Scientist: How can an antibody grip a site where exposed aromatic and aliphatic side chains lie among charged ones? The target is a PH domain-containing protein from Micromonospora, possibly just one domain.

Target sequence: MRATNPTTRNRWLASLSVAAATVAGLAVPQQAQAAAGDVSYVLNHTNVRVCGSVRQIQCPDGLGANGVKGSVVGDQWDRTWCWRDGEWAGEPSTNRWFKITANTTAGWKTGWVSAAQVPIQAFVPWCSSWN

Starting antibody: VH: QVQLQQSGPGLVKPSGTLSLTCAVSGASVSSPALYSWVRQSPGRGLEWIGGIRNGEPPKYSPSLKSRVTMSVDQPKNQFSLHLTSVTAADTAVYYCARKVLLEEYWGQGTLVTVSS VL: DIQLTQSPSSLSVSVGDRVTITCRASQAIGYHLAWYQQKPGKAPKLLLYAAKILLSGVPSRFSGSGSGTDFTLTISSLQPEDFATYYCQHYFNLYFFGGGTKVEIK

A model of the two together, with the target as the first chain:
């Protein structure tokens, strides 16, 4: 809940320097790389959605239309989990979506936002599903 | 401290291939970032050539796409630019860059002259 | 392709002047715009990202505004170290630069 300077939050992603590979090569650089880019700048009024599709059939929880869980309150830096390409949406138009956790009009929600509403994007892994 | 060191020939003959390499120290090229090349003709503006974001296909400027290739060499911790069929119009200072969120690191620049 | 048009192409100004540089995109790019400063013989330096977010260490006399197609960089009171060439860059899908605005001493 602490308001942080954007540059301070970027440094907050300081990676754990654990080797990325096992015995001969350590895997830590891969984990550290993912951790270093896990907050994104998300615009006020951005809809946090159930999935990155506007079609009901593609959404995993069977909600009617691709529901809006809430709208982002004020521009904010939000924890970003992963990305997945889905429906084309937004202005400018894009098919890229980010799974984020954001402070919304309905409280803190985890859900999907169009990359069009994310002008500073974390470098995060690909999502294997909309869950 | 992340540093980018550029290398490659400063003189290239017309119709030849311009080849530049950017060595990264202080970070792994396998780490999530945008790796890009930008050029600037003498007395002119900046021109984006192309970029590679980890896990995605390279993107190239449409005006150069038919002649440009970028690649990453993970064992050597480098990324490279190749521009084929060069002419005098390709004479420029070439910069490599690495971007992570708001952190940007640039090479020193390499003047490449295309001349017989 | 999205073209960026900067204006003016050059300015002759004095220390203390308010400087305004505009950048117009040929298509809407939301807030996906950066501003760079470049001094002769040096690599470009990022000043602002997301049309309006100042990087740490950039003086508060710099500000950015706009969204969609029309963007503005403002220097509220020009200092001697601000004489440079300024570029806008969109970073939506591709990463094209504007033509630049050279800010020169009057």
């Amino acid at each position: 809940m602490r308001a942080t300077n954007p540059t301070t939050r970027n440094r907050w992603l300081a990676s754990l320097s654990v080797a990325a590979a096992t015995v001969a090569g350590l895997a830590v650089p891969q984990q550290a790389q993912a951790a270093a880019g896990d907050v994104s700048y998300v615009l006020n009024h951005t809809n946090v959605r159930v999935c990155g599709s506007v079609r009901q059939i593609q959404c995993p929880d069977g909600l009617g239309a691709n529901g809006v869980k809430g709208s982002v309150v004020g521009d904010q830096w939000d924890r970003t989990w992963c990305w997945r390409d889905g429906e084309w949406a937004g202005e400018p138009s894009t098919n890229r979506w980010f799974k984020i956790t954001a402070n919304t009009t309905a409280g803190w929600k985890t859900g999907w936002v169009s990359a069009a509403q994310v002008p500073i994007q974390a470098f995060v892994p690909w999502c294997s599903s909309w869950n | 401290q992340v540093q980018l060191q550029q290398s490659g020939p400063g003189l290239v003959k017309p119709s030849g291939t311009l080849s530049l390499t950017c060595a990264v120290s202080g970070a792994s090229v396998s780490s999530p970032a945008l790796y890009s090349w930008v050029r600037q003709s003498p007395g002119r503006g900046l021109e984006w050539i192309g970029g590679i974001r980890n896990g995605e296909p390279p993107k190239y400027s449409p005006s150069l796409k038919s002649r440009v290739t970028m690649s990453v060499d993970q064992p050597k911790n480098q990324f490279s630019l190749h521009l084929t069929s060069v002419t005098a119009a390709d004479t420029a200072v070439y910069y490599c860059a690495r971007k992570v969120l708001l952190e940007e690191y640039w090479g020193q620049g390499t003047l490449v002259t295309v001349s017989s | 392709d999205i073209q960026l048009t900067q204006s003016p192409s050059s300015l002759s100004v004095s220390v203390g002047d308010r400087v305004t540089i505009t950048c117009r995109a040929s298509q809407a790019i939301g807030y996906h715009l950066a501003w760079y400063q470049q001094k002769p013989g040096k690599a470009p330096k990022l000043l602002l990202y997301a049309a309006k977010i100042l990087l740490s260490g950039v003086p508060s006399r710099f500000s950015g505004s706009g969204s969609g197609t029309d963007f503005t960089l403002t220097i509220s009171s020009l200092q001697p170290e601000d004489f440079a060439t300024y570029y806008c860059q969109h970073y939506f899908n591709l990463y094209f630069f504007g033509g630049g605005t050279k800010v020169e001493i009057k």

Numbering runs sequentially along each chain.

Colleague: It has to bury nonpolar surface without leaving polar groups unpaired. All structures and binding changes here come from computed interfaces, not measurements.

Scientist: What happens with heavy R53E, heavy E103F and light H32F?

Colleague: Predicted binding is much weaker. In the parent sequence, heavy R53 rests on target F123, light H32 meets target P119, and heavy E103 has no stable partner. The variant has no reliable pose, so the cause is unclear.

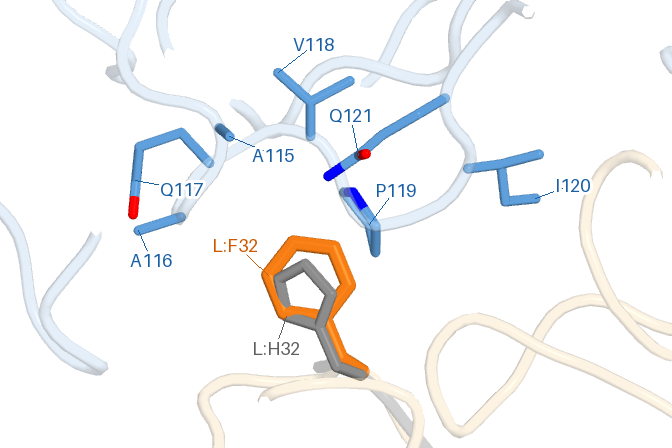
Light H32F overlaid on the parent pose near target A115 to Q121, with the old side chain gray, the new orange and the target blue. The close-ups each come from a single predicted structure, whose polar contacts are dashed; the description keeps to bonds found in a majority of the models.

Scientist: And heavy K99V with light I29F and G30R?

Colleague: That scores far below the parent sequence. Heavy V99 reaches target A3 and light F29 covers target P92, but the antibody shifts, losing contacts with target E91, S93 and I120. Those losses may outweigh the gains.

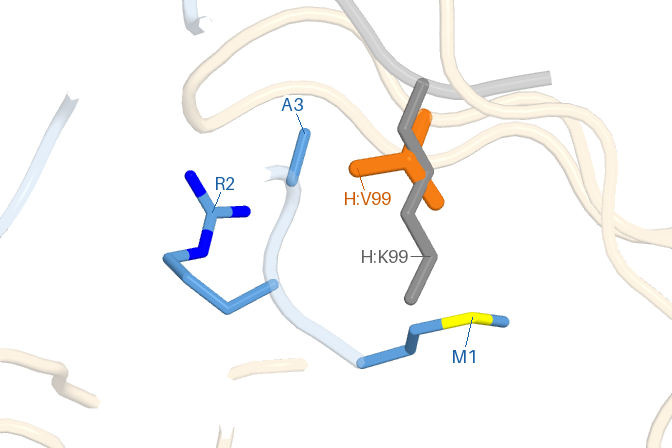
Heavy K99V beside target M1, R2 and A3.

Scientist: What about heavy P32R, heavy L101G and light Y31V?

Colleague: This variant is predicted to bind more tightly and becomes the parent sequence. Heavy R32, in CDR-H1, extends from target F123 to P125. Heavy G101 largely gives up target I120, while light V31 keeps target L43 and P119. Smaller side chains may let the antibody resettle, though no single mutation can be credited.

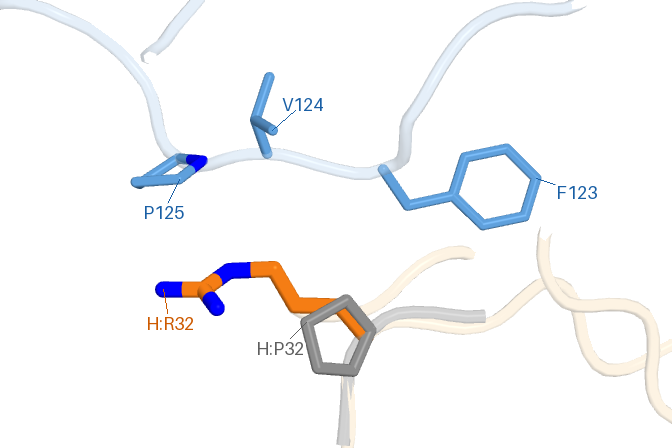
Heavy P32R near target F123 to P125, with the old binder overlaid on the new pose.

Scientist: How do heavy L102Y, heavy E104D and light L55V fare?

Colleague: They are expected to reduce affinity sharply, and placement becomes uncertain. Heavy L102, in CDR-H3, lies against target W77 and I120, where tyrosine may be too bulky. The other two positions only graze the target.

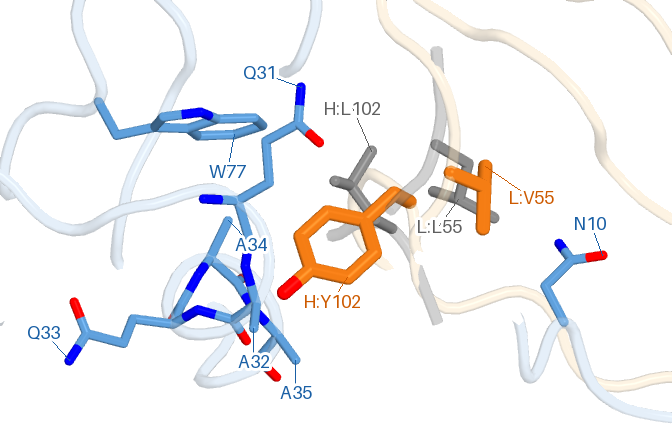
Heavy L102Y and light L55V overlaid on the parent pose near target N10, Q31 and W77.

Scientist: And heavy Y105S with light H32Y and K52R?

Colleague: Predicted binding is weaker. Light Y32 hydrogen-bonds to target Q121 and the backbone of A115 and V118, and light R52 pairs with target D75. However, heavy S105 loses target R9, and light F92 leaves target A116. Added polar bonds may not repay the cost of shedding water.

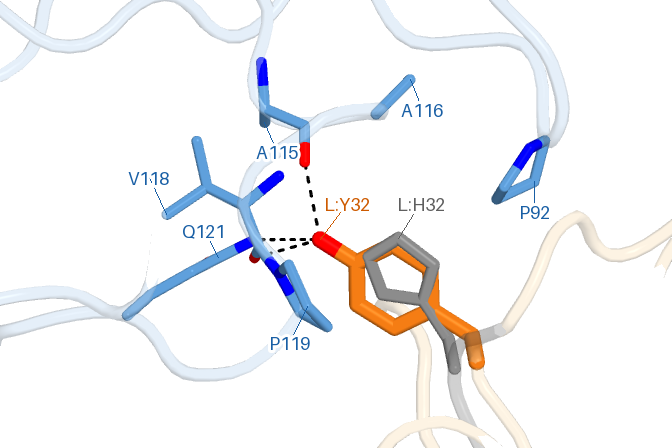
Light H32Y among target P92, A115, V118, P119 and Q121.

Scientist: What does heavy R53E do alone?

Colleague: It scores far below the parent sequence, without a dependable pose. This CDR-H2 arginine sits near target R96, so reversing its charge looks attractive. But it also lies against target F123, and glutamate probably cannot replace that contact between arginine and an aromatic ring.

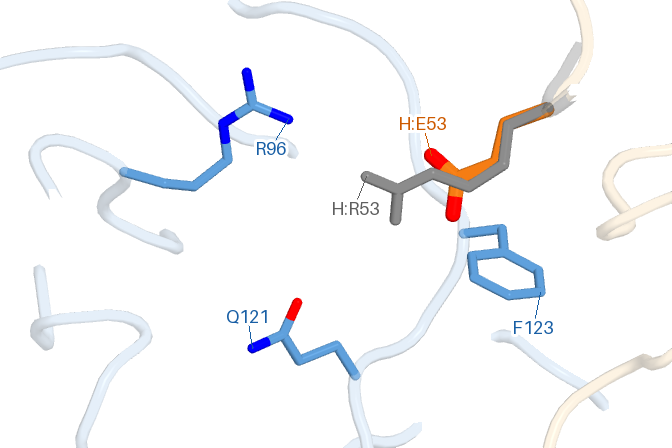
Heavy R53E overlaid on the parent pose near target R96, Q121 and F123.

Scientist: How about heavy G101D, heavy E104Q and light L55Y?

Colleague: The variant is predicted to bind far more weakly, and its pose is unresolved. All three original residues only brush the target. Aspartate might crowd heavy position 101 near target A34 and I120, but the contacts don't settle it.

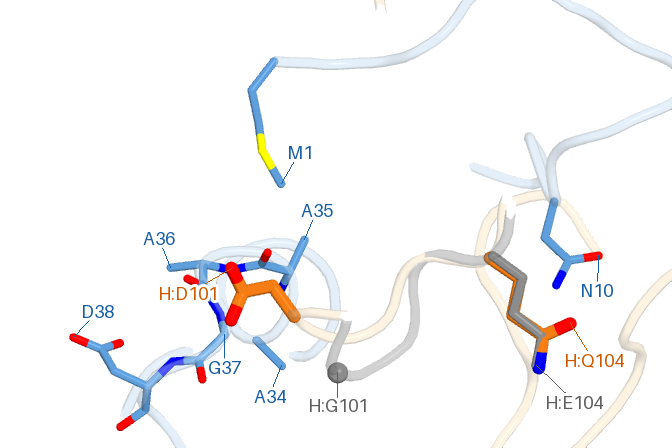
Heavy G101D and E104Q overlaid on the parent pose near target N10 and A34 to D38.

Scientist: And heavy R32Y?

Colleague: It is expected to reduce affinity. Tyrosine keeps target F123 and P125 and adds V124, so lost packing doesn't explain it. Arginine's charge or flexibility may suit this spot better.

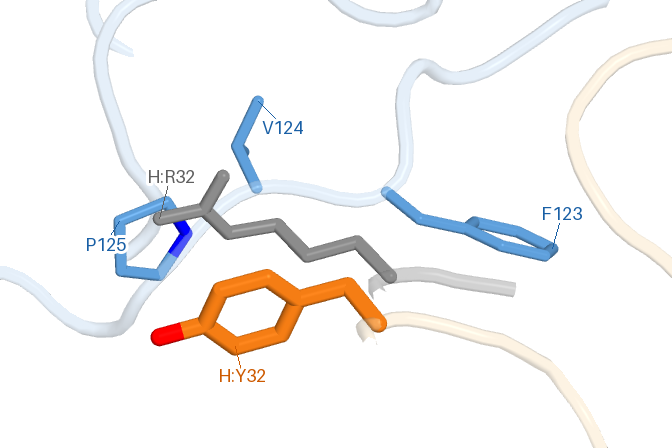
Heavy R32Y beside target F123, V124 and P125.

Scientist: What about heavy R53M, heavy K99V and light I29F?

Colleague: Predicted binding is much weaker, with no trustworthy pose. Methionine replaces the arginine on target F123. The other mutations alter glancing contacts with target F123 and P92 and appeared in an earlier low-scoring variant, so the blame cannot be assigned.

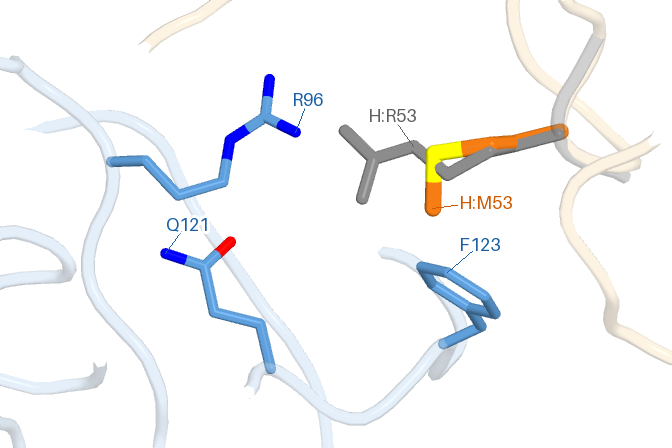
Heavy R53M overlaid on the parent pose near target R96, Q121 and F123.

Scientist: And heavy E103V?

Colleague: A large drop in affinity is expected, and the pose becomes uncertain. In this parent sequence, heavy E103 touches target A35 and forms a salt bridge with target R9. Valine cannot supply that charge pairing, which probably matters here.

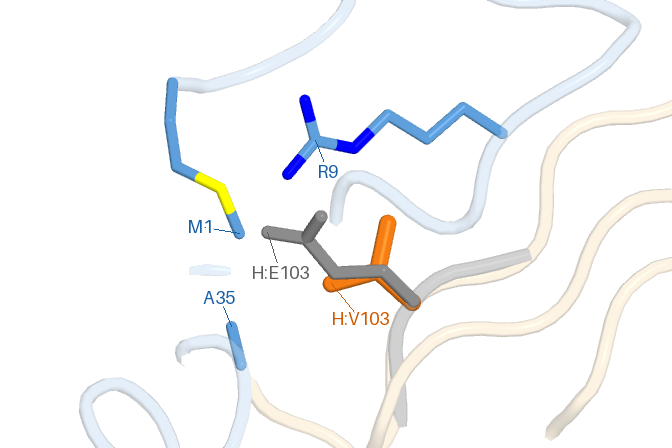
Heavy E103V overlaid on the parent pose near target M1, R9 and A35.

Scientist: What comes of heavy E104F, heavy Y105G and light A50V?

Colleague: They score below the parent sequence. Neither new heavy residue holds the target, and Y105's contact with target R9 goes. Light V50 gains target I120, but light Y91 loses its packing and backbone hydrogen bond at target P119, plausibly a poor trade.

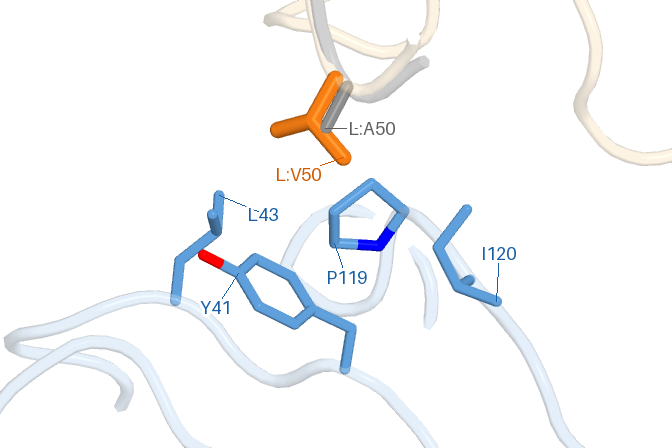
Light A50V near target Y41, P119 and I120, with the old binder overlaid on the new pose.

Scientist: And heavy K99N with light H32F and L55A?

Colleague: Predicted binding is stronger, so this becomes the parent sequence. Light F32, in CDR-L1, gives up a backbone hydrogen bond to target A116 but adds V118 to its packing against P92, A116 and P119. That nonpolar patch plausibly suits phenylalanine. Heavy N99 still skims target F123 and light A55 loses its faint contacts, though either could contribute.

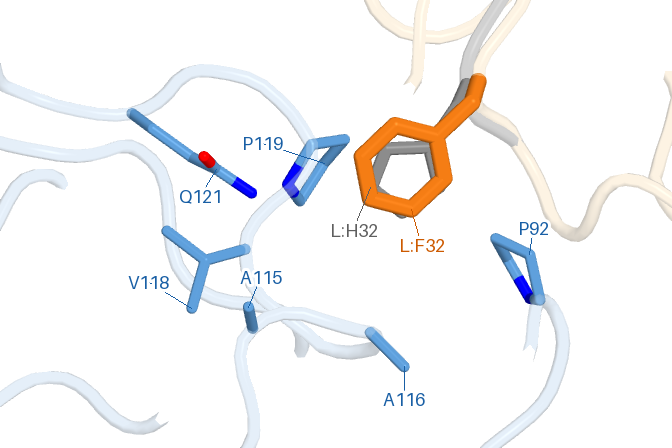
Light H32F among target P92, A116, V118 and P119.

Scientist: What about light A28Y, G30Q and Y49D?

Colleague: The combination is predicted to bind more weakly. Light Y28 loses target E91, while light Q30 gains target L43. Light D49, in the framework, still meets target I120, but a charge against that hydrocarbon is probably costly.

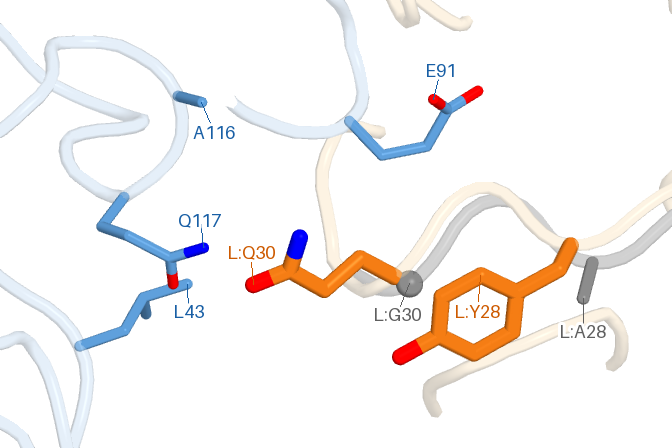
Light G30Q and A28Y near target L43 and E91, with the old binder overlaid on the new pose.

Scientist: And light I53L?

Colleague: It is expected to enhance affinity and is carried forward. This CDR-L2 residue keeps target Y41 but releases I120, as does light A50, while heavy R32 gains target G37. Leucine's different branching may permit a better overall fit.

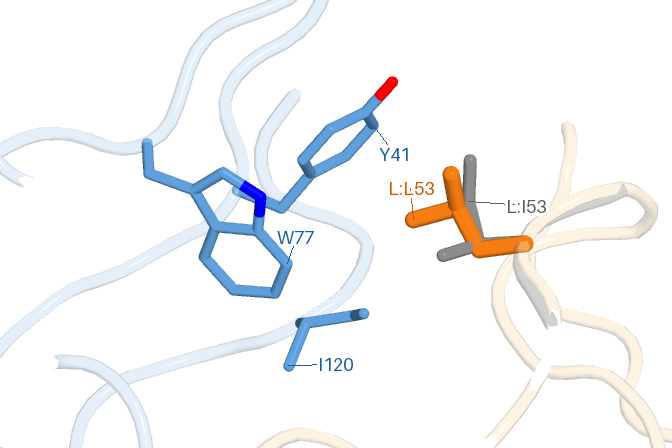
Light I53L near target Y41, W77 and I120, with the old binder overlaid on the new pose.

Scientist: How about heavy L34F, heavy E103L and light Y91K?

Colleague: That scores below the parent sequence. Heavy L103 sits more firmly on target A35, but heavy F34 loosens from target F123, and light K91 loses both packing and the hydrogen bond at target P119. Those losses probably dominate.

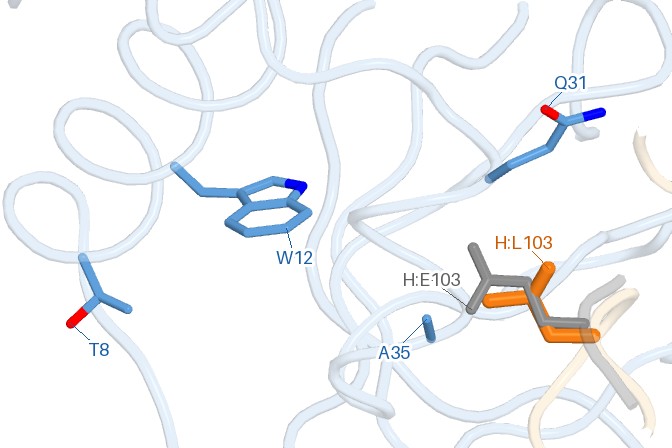
Heavy E103L near target Q31 and A35.

Scientist: Which design is best overall?

Colleague: The one combining heavy P32R, K99N and L101G with light Y31V, H32F, I53L and L55A. It scores far above the start, with a confidently predicted interface.

Final antibody: VH: QVQLQQSGPGLVKPSGTLSLTCAVSGASVSSRALYSWVRQSPGRGLEWIGGIRNGEPPKYSPSLKSRVTMSVDQPKNQFSLHLTSVTAADTAVYYCARNVGLEEYWGQGTLVTVSS VL: DIQLTQSPSSLSVSVGDRVTITCRASQAIGVFLAWYQQKPGKAPKLLLYAAKLLASGVPSRFSGSGSGTDFTLTISSLQPEDFATYYCQHYFNLYFFGGGTKVEIK

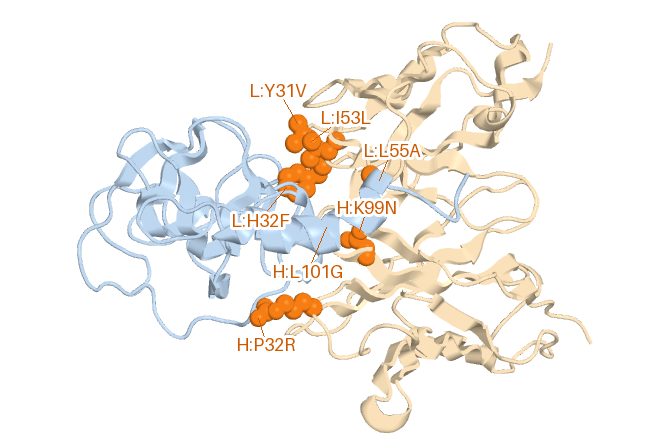
The final complex, with target pale blue, binder pale orange and mutated side chains as orange spheres.

Scientist: So what does this target want?

Colleague: The predictions favor nonpolar and aromatic cover from target V118 to F123. Light V31, F32, A50 and Y91 surround P119, with Y91 also bonding to its backbone. Heavy L102 and light Y49 cover I120, and light L53 meets target Y41. Arginines at heavy 32 and 53 join heavy L34 on F123. Salt bridges link heavy E56 to target R96 and light K52 to target D75.

The predictions argue against replacing either arginine or putting valine in place of heavy E103. Less certainly, since those mutations come in groups, they disfavor bulk at heavy 102, charge at light 49 and anything that pulls light Y91 off P119.